# Designing a minibinder against Shewanella NapF

NapF is a ferredoxin-type protein, here from an unclassified Shewanella, and the sequence used may represent one domain of it.

Target sequence: MAIDAQKRRLFRRQPSSSIRPPYSRTDADFTDLCNRCQLCIPTCDTGILIAGDGGFVEVDFTKGECTFCGKCQQVCEAPVFNPEQAKPWSHLAVVAHHCLAFEGVMCQTCRDNCDVTAIRFDLHAKPAPTPHINPDLCNGCGACVASCPVQAITMKVPTSTD

The binder was an 89-residue miniprotein that began as: QMYHHQILMPYSDGGIYLKIELIRDDDEGLYWLNRIDVDKNDPSPYYMFPIKTFKSAQKMVDFILSAFGDLKDDEMKNLKSEIEKFLAQ

A model of the two together, with the target as the first chain:
Amino acid sequence: MAIDAQKRRLFRRQPSSSIRPPYSRTDADFTDLCNRCQLCIPTCDTGILIAGDGGFVEVDFTKGECTFCGKCQQVCEAPVFNPEQAKPWSHLAVVAHHCLAFEGVMCQTCRDNCDVTAIRFDLHAKPAPTPHINPDLCNGCGACVASCPVQAITMKVPTSTD
Amino acid sequence: QMYHHQILMPYSDGGIYLKIELIRDDDEGLYWLNRIDVDKNDPSPYYMFPIKTFKSAQKMVDFILSAFGDLKDDEMKNLKSEIEKFLAQ
């Protein structure tokens, strides 16, 4: 029977990859386009841009959220951005099993900080209501990552290739 | 209410096993499909990985069956049996 390879890829584990500033092009390798000038780092008002491997900028959502202000794009002189992309990123929030809800602690902090209402709690879950992330609504801003008291939420790419 | 069903798939990658999680969300009228990576020797920091939501159970079932169309006959029979358990909740 024929397999739908695009659908099957969604179930494969993906290697971790660096998260680039919002609206970085997805049709080219970031390291081929970025000139490593790092002008974008000090302009980020929430302080989430860092120098990563090789001097290429990465996003660290443990430091805060992206407000989609566009300052990193405005200062960049390299062809790394495409503001006409439908989505700012391809990553989504992922909840790990050490989330307080799975240990019986009532916590809905991630929902309270999600401006796009992508996080829904299963109110009947035991031992406490548990979070579920709607992949069709999440915009990848990282507010839930920074606000989680036990760092149980990370950003991961559910699909790696086109 | 959300009604959950997990299915252990006959795949592994480096000692990590694949589960899929099917959820019927009666309050939103949605079905949720998640991926769960299982390492029986080392708890993963990831609980679930959201794949897609669907407005009908049949669309979610068709999606799953097409993604795993390469299963052997006995494995496909087991997958369909597990899906029927979910649908019967």

The site on the target combined a helix near the N-terminus, carrying Lys7, Arg8, Leu10 and Phe11, with strands that included Val94 to Ala96, Arg120, His132 and Lys156. All structures and binding effects described here were computed, not measured. Each variant was compared with the parent sequence, meaning the best design up to that point.

## The binder's sheet and its loops

The first variant had phenylalanine in place of Met2 and isoleucine in place of Phe49. Met2, on the binder's first strand, had rested against the target's Arg120 and Asp122, while Phe49, on the fifth, had touched the target's Val94, Lys156 and Pro158. The predicted effect was neutral, and neither change was kept. Phe2 additionally reached the target's His132, but Ile49 held only Val94, and two polar links to the target's Arg8 disappeared. Gains and losses may have cancelled.

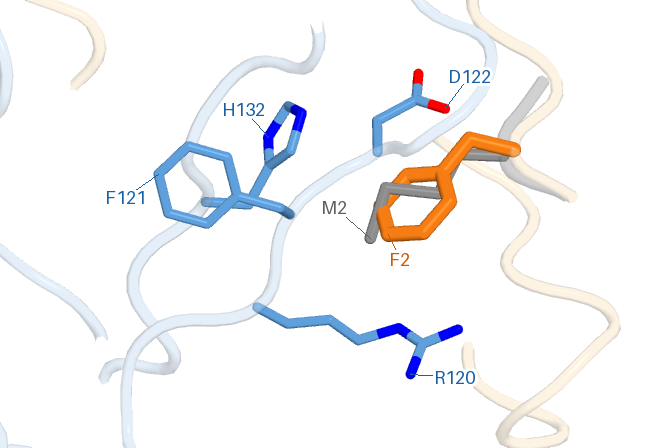
Phenylalanine in place of Met2 near the target's Arg120, Phe121, Asp122 and His132, with the old side chain gray, the new one orange and target residues blue. These views use one predicted model apiece and draw its polar contacts as dashes; the discussion ignores those that don't recur across predictions.

Next came glutamine in place of Asp25 and leucine in place of Pro43. Asp25, on the third strand, had formed a salt bridge with the target's Arg120; Pro43, in a loop, had no lasting target contact. This variant underperformed in silico, and its position on the target became uncertain. Neutral glutamine cannot form a salt bridge, a plausible cause, although removing the proline may also have loosened its loop.

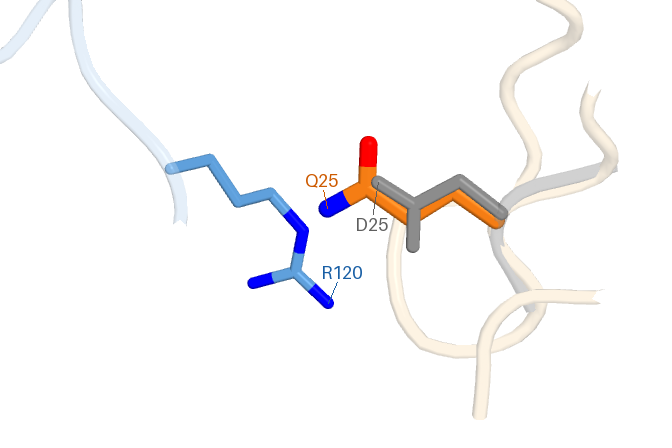
Glutamine in place of Asp25 beside the target's Arg120, with the variant overlaid on the earlier design's pose.

Phenylalanine in place of Met2 returned, now with histidine in place of Pro45, a fifth-strand residue that had only grazed the target's His97. The predicted effect was positive, and this became the parent sequence. Phe2 again added the target's His132 to its contacts with Arg120 and Asp122, and His45 settled against His97. Both rings offered broader surfaces to target histidines, which probably helped, but neither change was tested alone.

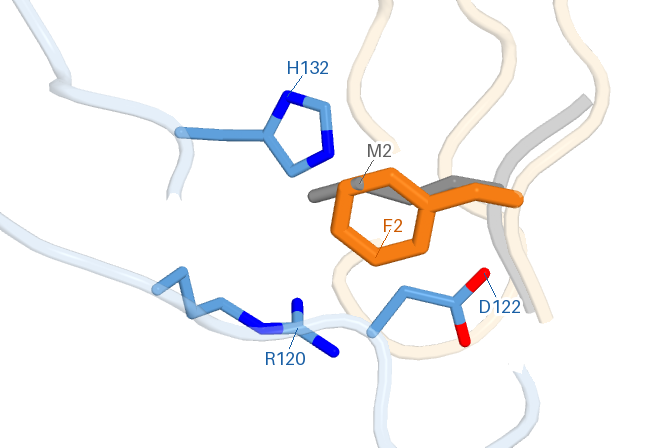
Phenylalanine in place of Met2 with the target's Arg120, Asp122 and His132.

## The binder's helix and the target's N-terminal region

On the binder's helix, one variant put tryptophan in place of Phe63 and leucine in place of Phe68. Both phenylalanines had leaned on the target's Phe11, with Phe63 also meeting Lys7 and Phe68 meeting Arg8. It performed on a par with the parent sequence in silico and was not adopted. Trp63 added the target's Leu10, Leu68 let go of Arg8, and the binder's Leu33 and Ile51 lost touch with Phe11. The hydrophobic cluster seemed to have rearranged without net benefit.

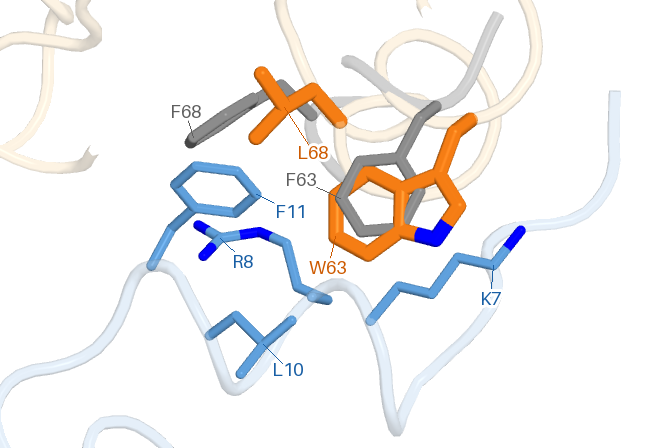
Tryptophan in place of Phe63 and leucine in place of Phe68, around the target's Lys7, Arg8, Leu10 and Phe11.

Another combined glycine in place of Met48 with lysine in place of Ser66. Met48, on the fifth strand, had shared a backbone hydrogen bond with the target's Val95 and touched Phe102. Ser66, on the helix, had hydrogen-bonded to the target's Lys7 and to the backbone of Asp4. The result was a predicted loss. Gly48 merely brushed the target's Val94 and Val95, and Lys66 lay against Asp4 with neither hydrogen bond. Flexible glycine tends to weaken strands, and lysine brought positive charge near the target's Lys7, so either could have been responsible.

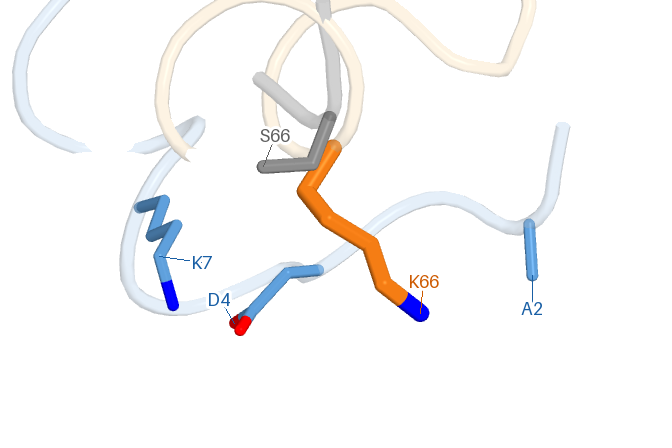
Lysine in place of Ser66 near the target's Ala2, Asp4 and Lys7.

## Around the target's Phe11 and Arg120

Leucine in place of Arg35 altered a residue on the binder's fourth strand that had hydrogen-bonded to the backbone of the target's Leu10 and Arg12 while lying against Phe11. The change was predicted to diminish binding sharply, and no reliable pose emerged. Leucine retained hydrophobic bulk but had no side-chain donors, suggesting that the hydrogen bonds mattered.

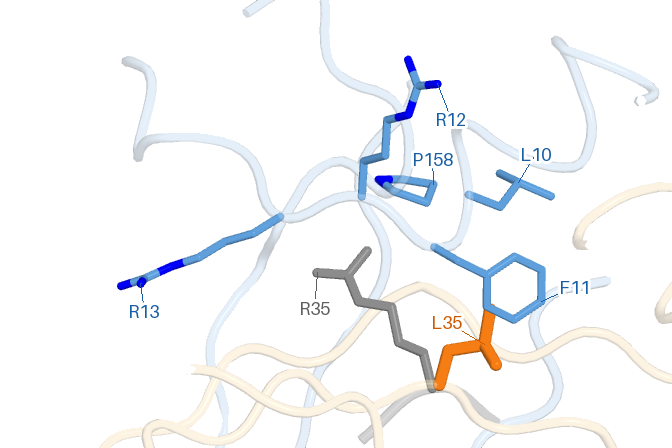
Leucine in place of Arg35, overlaid on the earlier design's pose, near the target's Leu10 to Arg13 and Pro158.

Valine in place of His4 was paired with aspartate in place of Glu28. In the parent sequence, the binder's His4 only skimmed the target's Asp122 and His132, whereas Glu28, in a loop, lay along the target's Arg120 and formed a salt bridge with it. Predicted binding was essentially unchanged, so the parent sequence stayed. Val4 remained peripheral, and the shorter Asp28 preserved the salt bridge, which was apparently enough.

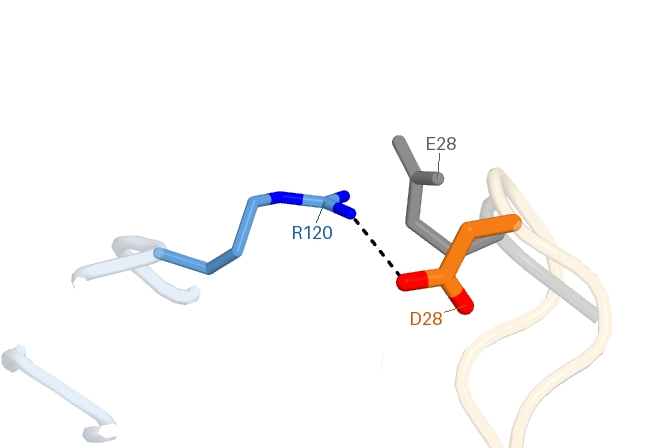
Aspartate in place of Glu28 beside the target's Arg120.

Tryptophan in place of Arg35 brought a large ring to the position that had touched the target's Phe11 and bonded to the backbone on either side. The predicted effect was strongly negative, again with no trustworthy pose. Neither leucine nor tryptophan could stand in for arginine, probably because its long reach and multiple donors suited the backbone carbonyls at the end of the target's helix.

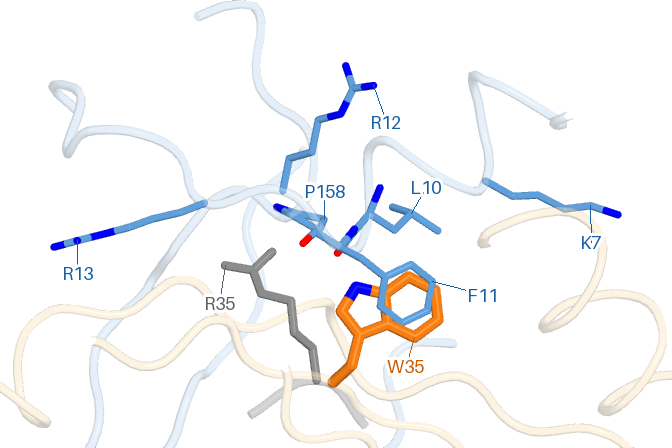
Tryptophan in place of Arg35, overlaid on the earlier design's pose, near the target's Lys7, Leu10 to Arg13 and Pro158.

Serine in place of Glu28 revisited the binder's salt bridge to the target's Arg120. This variant underperformed in silico. Ser28 hardly reached the arginine, and the bridge was gone. Since aspartate had been tolerated, negative charge appeared more important here than exact side-chain length.

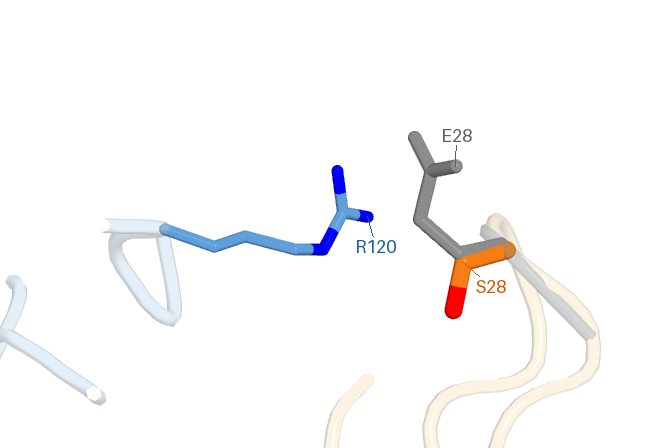
Serine in place of Glu28 beside the target's Arg120.

Valine in place of Ile20 shortened a third-strand side chain that had rested on the target's Phe11. There was no clear predicted gain or loss, and isoleucine stayed. Val20 still reached the ring, so the extra methyl group seemed dispensable.

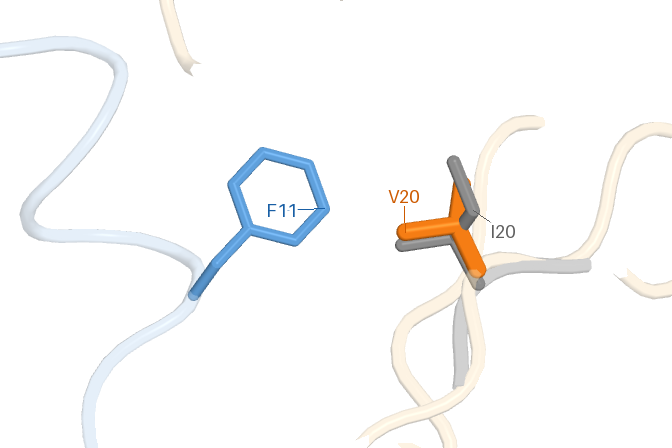
Valine in place of Ile20 next to the target's Phe11.

## Along the binder's fifth strand

One variant carried isoleucine in place of Gly14 and lysine in place of Ile51. Gly14, in a loop, had used its backbone to hydrogen-bond with the target's Arg13, and Ile51 had nestled against the target's Leu10 and Phe11. The pair brought a large predicted loss and could not be placed with confidence. A branched residue might have strained the loop, or a charge might have disrupted the hydrophobic patch.

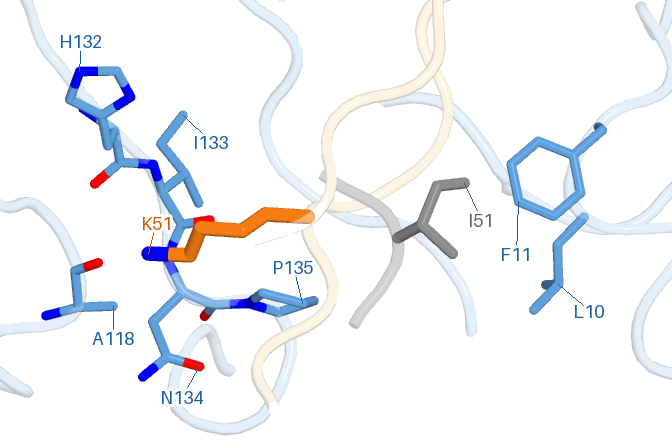
Lysine in place of Ile51, overlaid on the earlier design's pose, near the target's Leu10, Phe11 and His132 to Pro135.

Lysine in place of Ile51 was then tried alone, at the same contact with the target's Leu10 and Phe11. It underperformed badly in silico, also without a dependable pose. The lysine was therefore sufficient for a large predicted loss, probably because burying a charge against nonpolar side chains is costly. The separate effect of Ile14 remained unknown.

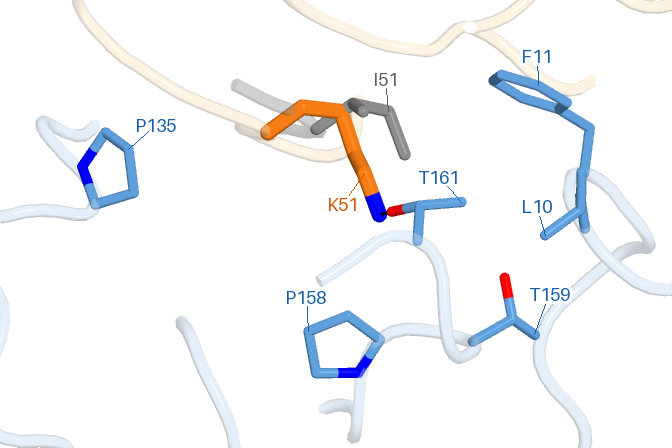
Lysine in place of Ile51, with the target's Leu10, Phe11, Pro135 and Pro158 among the residues shown.

Glycine in place of Ser44 came with valine in place of Pro50. Ser44, in the loop before the strand, had scarcely met the target's His97, while Pro50 sat against the target's Leu92, Ile133 and Pro135. Together they were predicted to diminish binding greatly, leaving the docking uncertain. Proline's compact ring may have both fitted that nonpolar patch and shaped the strand, though added flexibility from glycine could not be excluded.

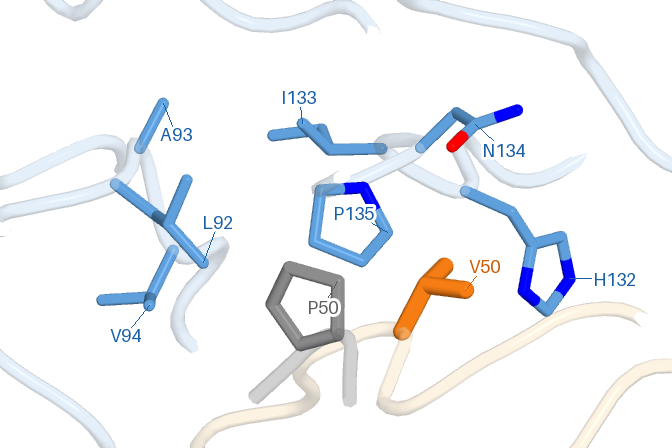
Valine in place of Pro50 near the target's Leu92 to Val94 and His132 to Pro135.

The following variant had phenylalanine in place of Tyr47 and isoleucine in place of Met48. Tyr47 had touched the target's Val94, Ala96 and Lys156, and Met48 had paired with the backbone of the target's Val95 and contacted Phe102. It outperformed the parent sequence in silico and replaced it. Both new residues kept the same partners, and the binder's Pro50 lost the target's Leu92, so the contacts did not explain the gain. Isoleucine's preference for strands may have contributed, but the changes were not separated.

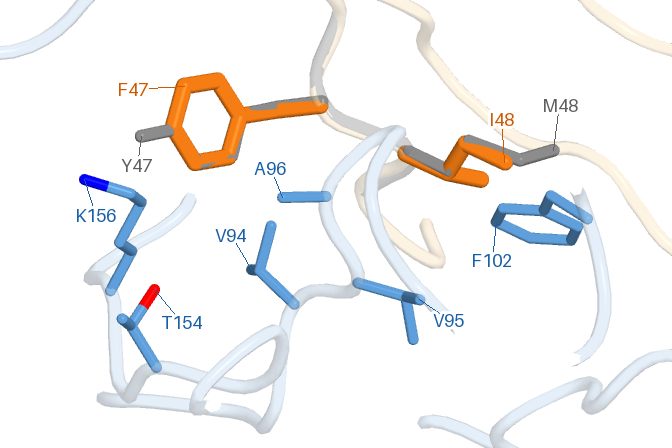
Phenylalanine in place of Tyr47 and isoleucine in place of Met48, beside the target's Val94 to Ala96, Phe102 and Lys156.

Methionine in place of Asp27 was combined with arginine in place of Lys52. In this parent sequence, the binder's loop residue Asp27 made only glancing contact with the target's Arg120, as Lys52 did with Pro135. The predicted effect was neutral, and both changes were dropped. Met27 stayed marginal and Arg52 just brushed the target's Leu10 and Pro135, consistent with both lying at the rim.

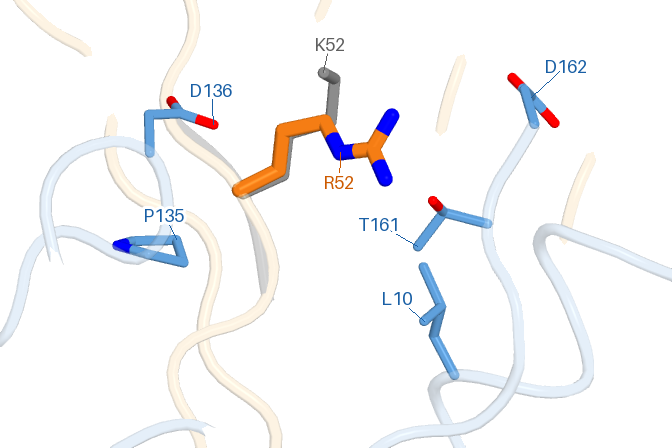
Arginine in place of Lys52, with the target's Leu10, Pro135 and Asp136 among the residues shown.

Glutamate in place of Phe47 put an acid where the ring had lain against the target's Val94, Ala96 and Lys156. This was predicted to boost binding, and the variant became the parent sequence. Glu47 kept the contacts with Val94 and Ala96 and formed a salt bridge with Lys156, while the binder's Pro50 regained the target's Leu92. Glutamate's methylene groups probably served the nonpolar neighbors while its tip complemented the lysine, as neither tyrosine nor phenylalanine could.

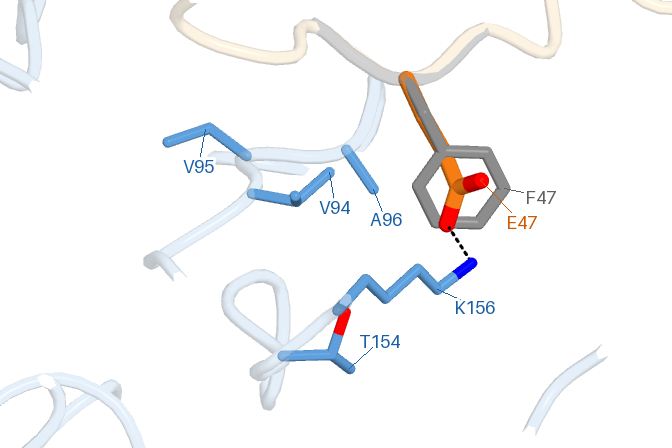
Glutamate in place of Phe47 beside the target's Val94 to Ala96, Thr154 and Lys156.

## A binder loop off the interface

Isoleucine in place of Met9 changed a loop residue with no persistent target contact. The variant matched the parent sequence in silico and was not kept. Ile9 made no stable contact either, which likely explained the lack of effect.

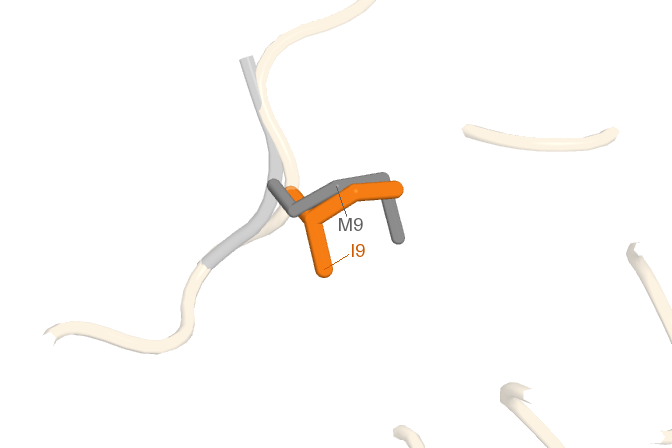
Isoleucine in place of Met9, with no target residue close enough to be drawn.

## What the target wants from a binder

The best design was the variant that introduced Glu47: QFYHHQILMPYSDGGIYLKIELIRDDDEGLYWLNRIDVDKNDPSHYEIFPIKTFKSAQKMVDFILSAFGDLKDDEMKNLKSEIEKFLAQ

It differed from the start at Phe2, His45, Glu47 and Ile48, and showed a large overall predicted gain with a confidently modelled interface.

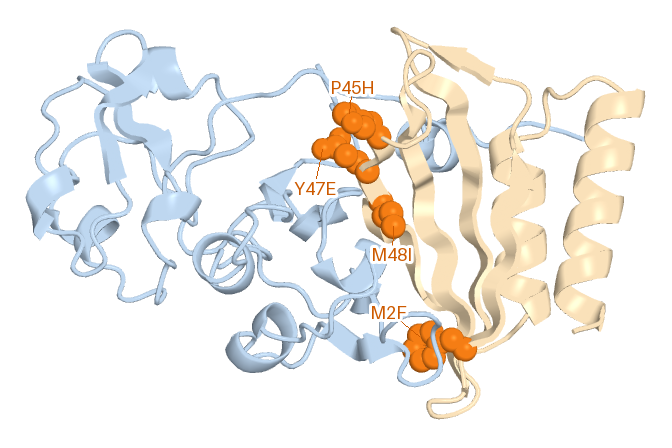
The whole final complex, with the target pale blue, the binder pale orange and side chains that differ from the start as orange spheres.

The predictions favored a hydrophobic cluster around the target's Phe11, supplied by the binder's Ile20, Leu33, Ile51, Phe63 and Phe68, with Arg35 hydrogen-bonding to the adjacent target backbone. Modest nonpolar swaps at binder positions 20, 63 and 68 were tolerated. They also favored a fifth strand paired with the target's Val95, with Ile48 against the target's Phe102 and Pro50 against Leu92, Ile133 and Pro135. Rings at binder positions 2 and 45, facing the target's His132 and His97, were favored as a pair.

The target's basic residues were best met with acids: glutamate at binder position 47 for Lys156, and an acid at 28, probably supported by Asp25, for Arg120. The clearest things to avoid, by these predictions, were lysine at binder position 51, a hydrophobic replacement for Arg35 and loss of the charge at 28. Replacing Asp25, Pro50 or Ser66, or putting glycine at 48, also looked risky, though each was tested only alongside another change.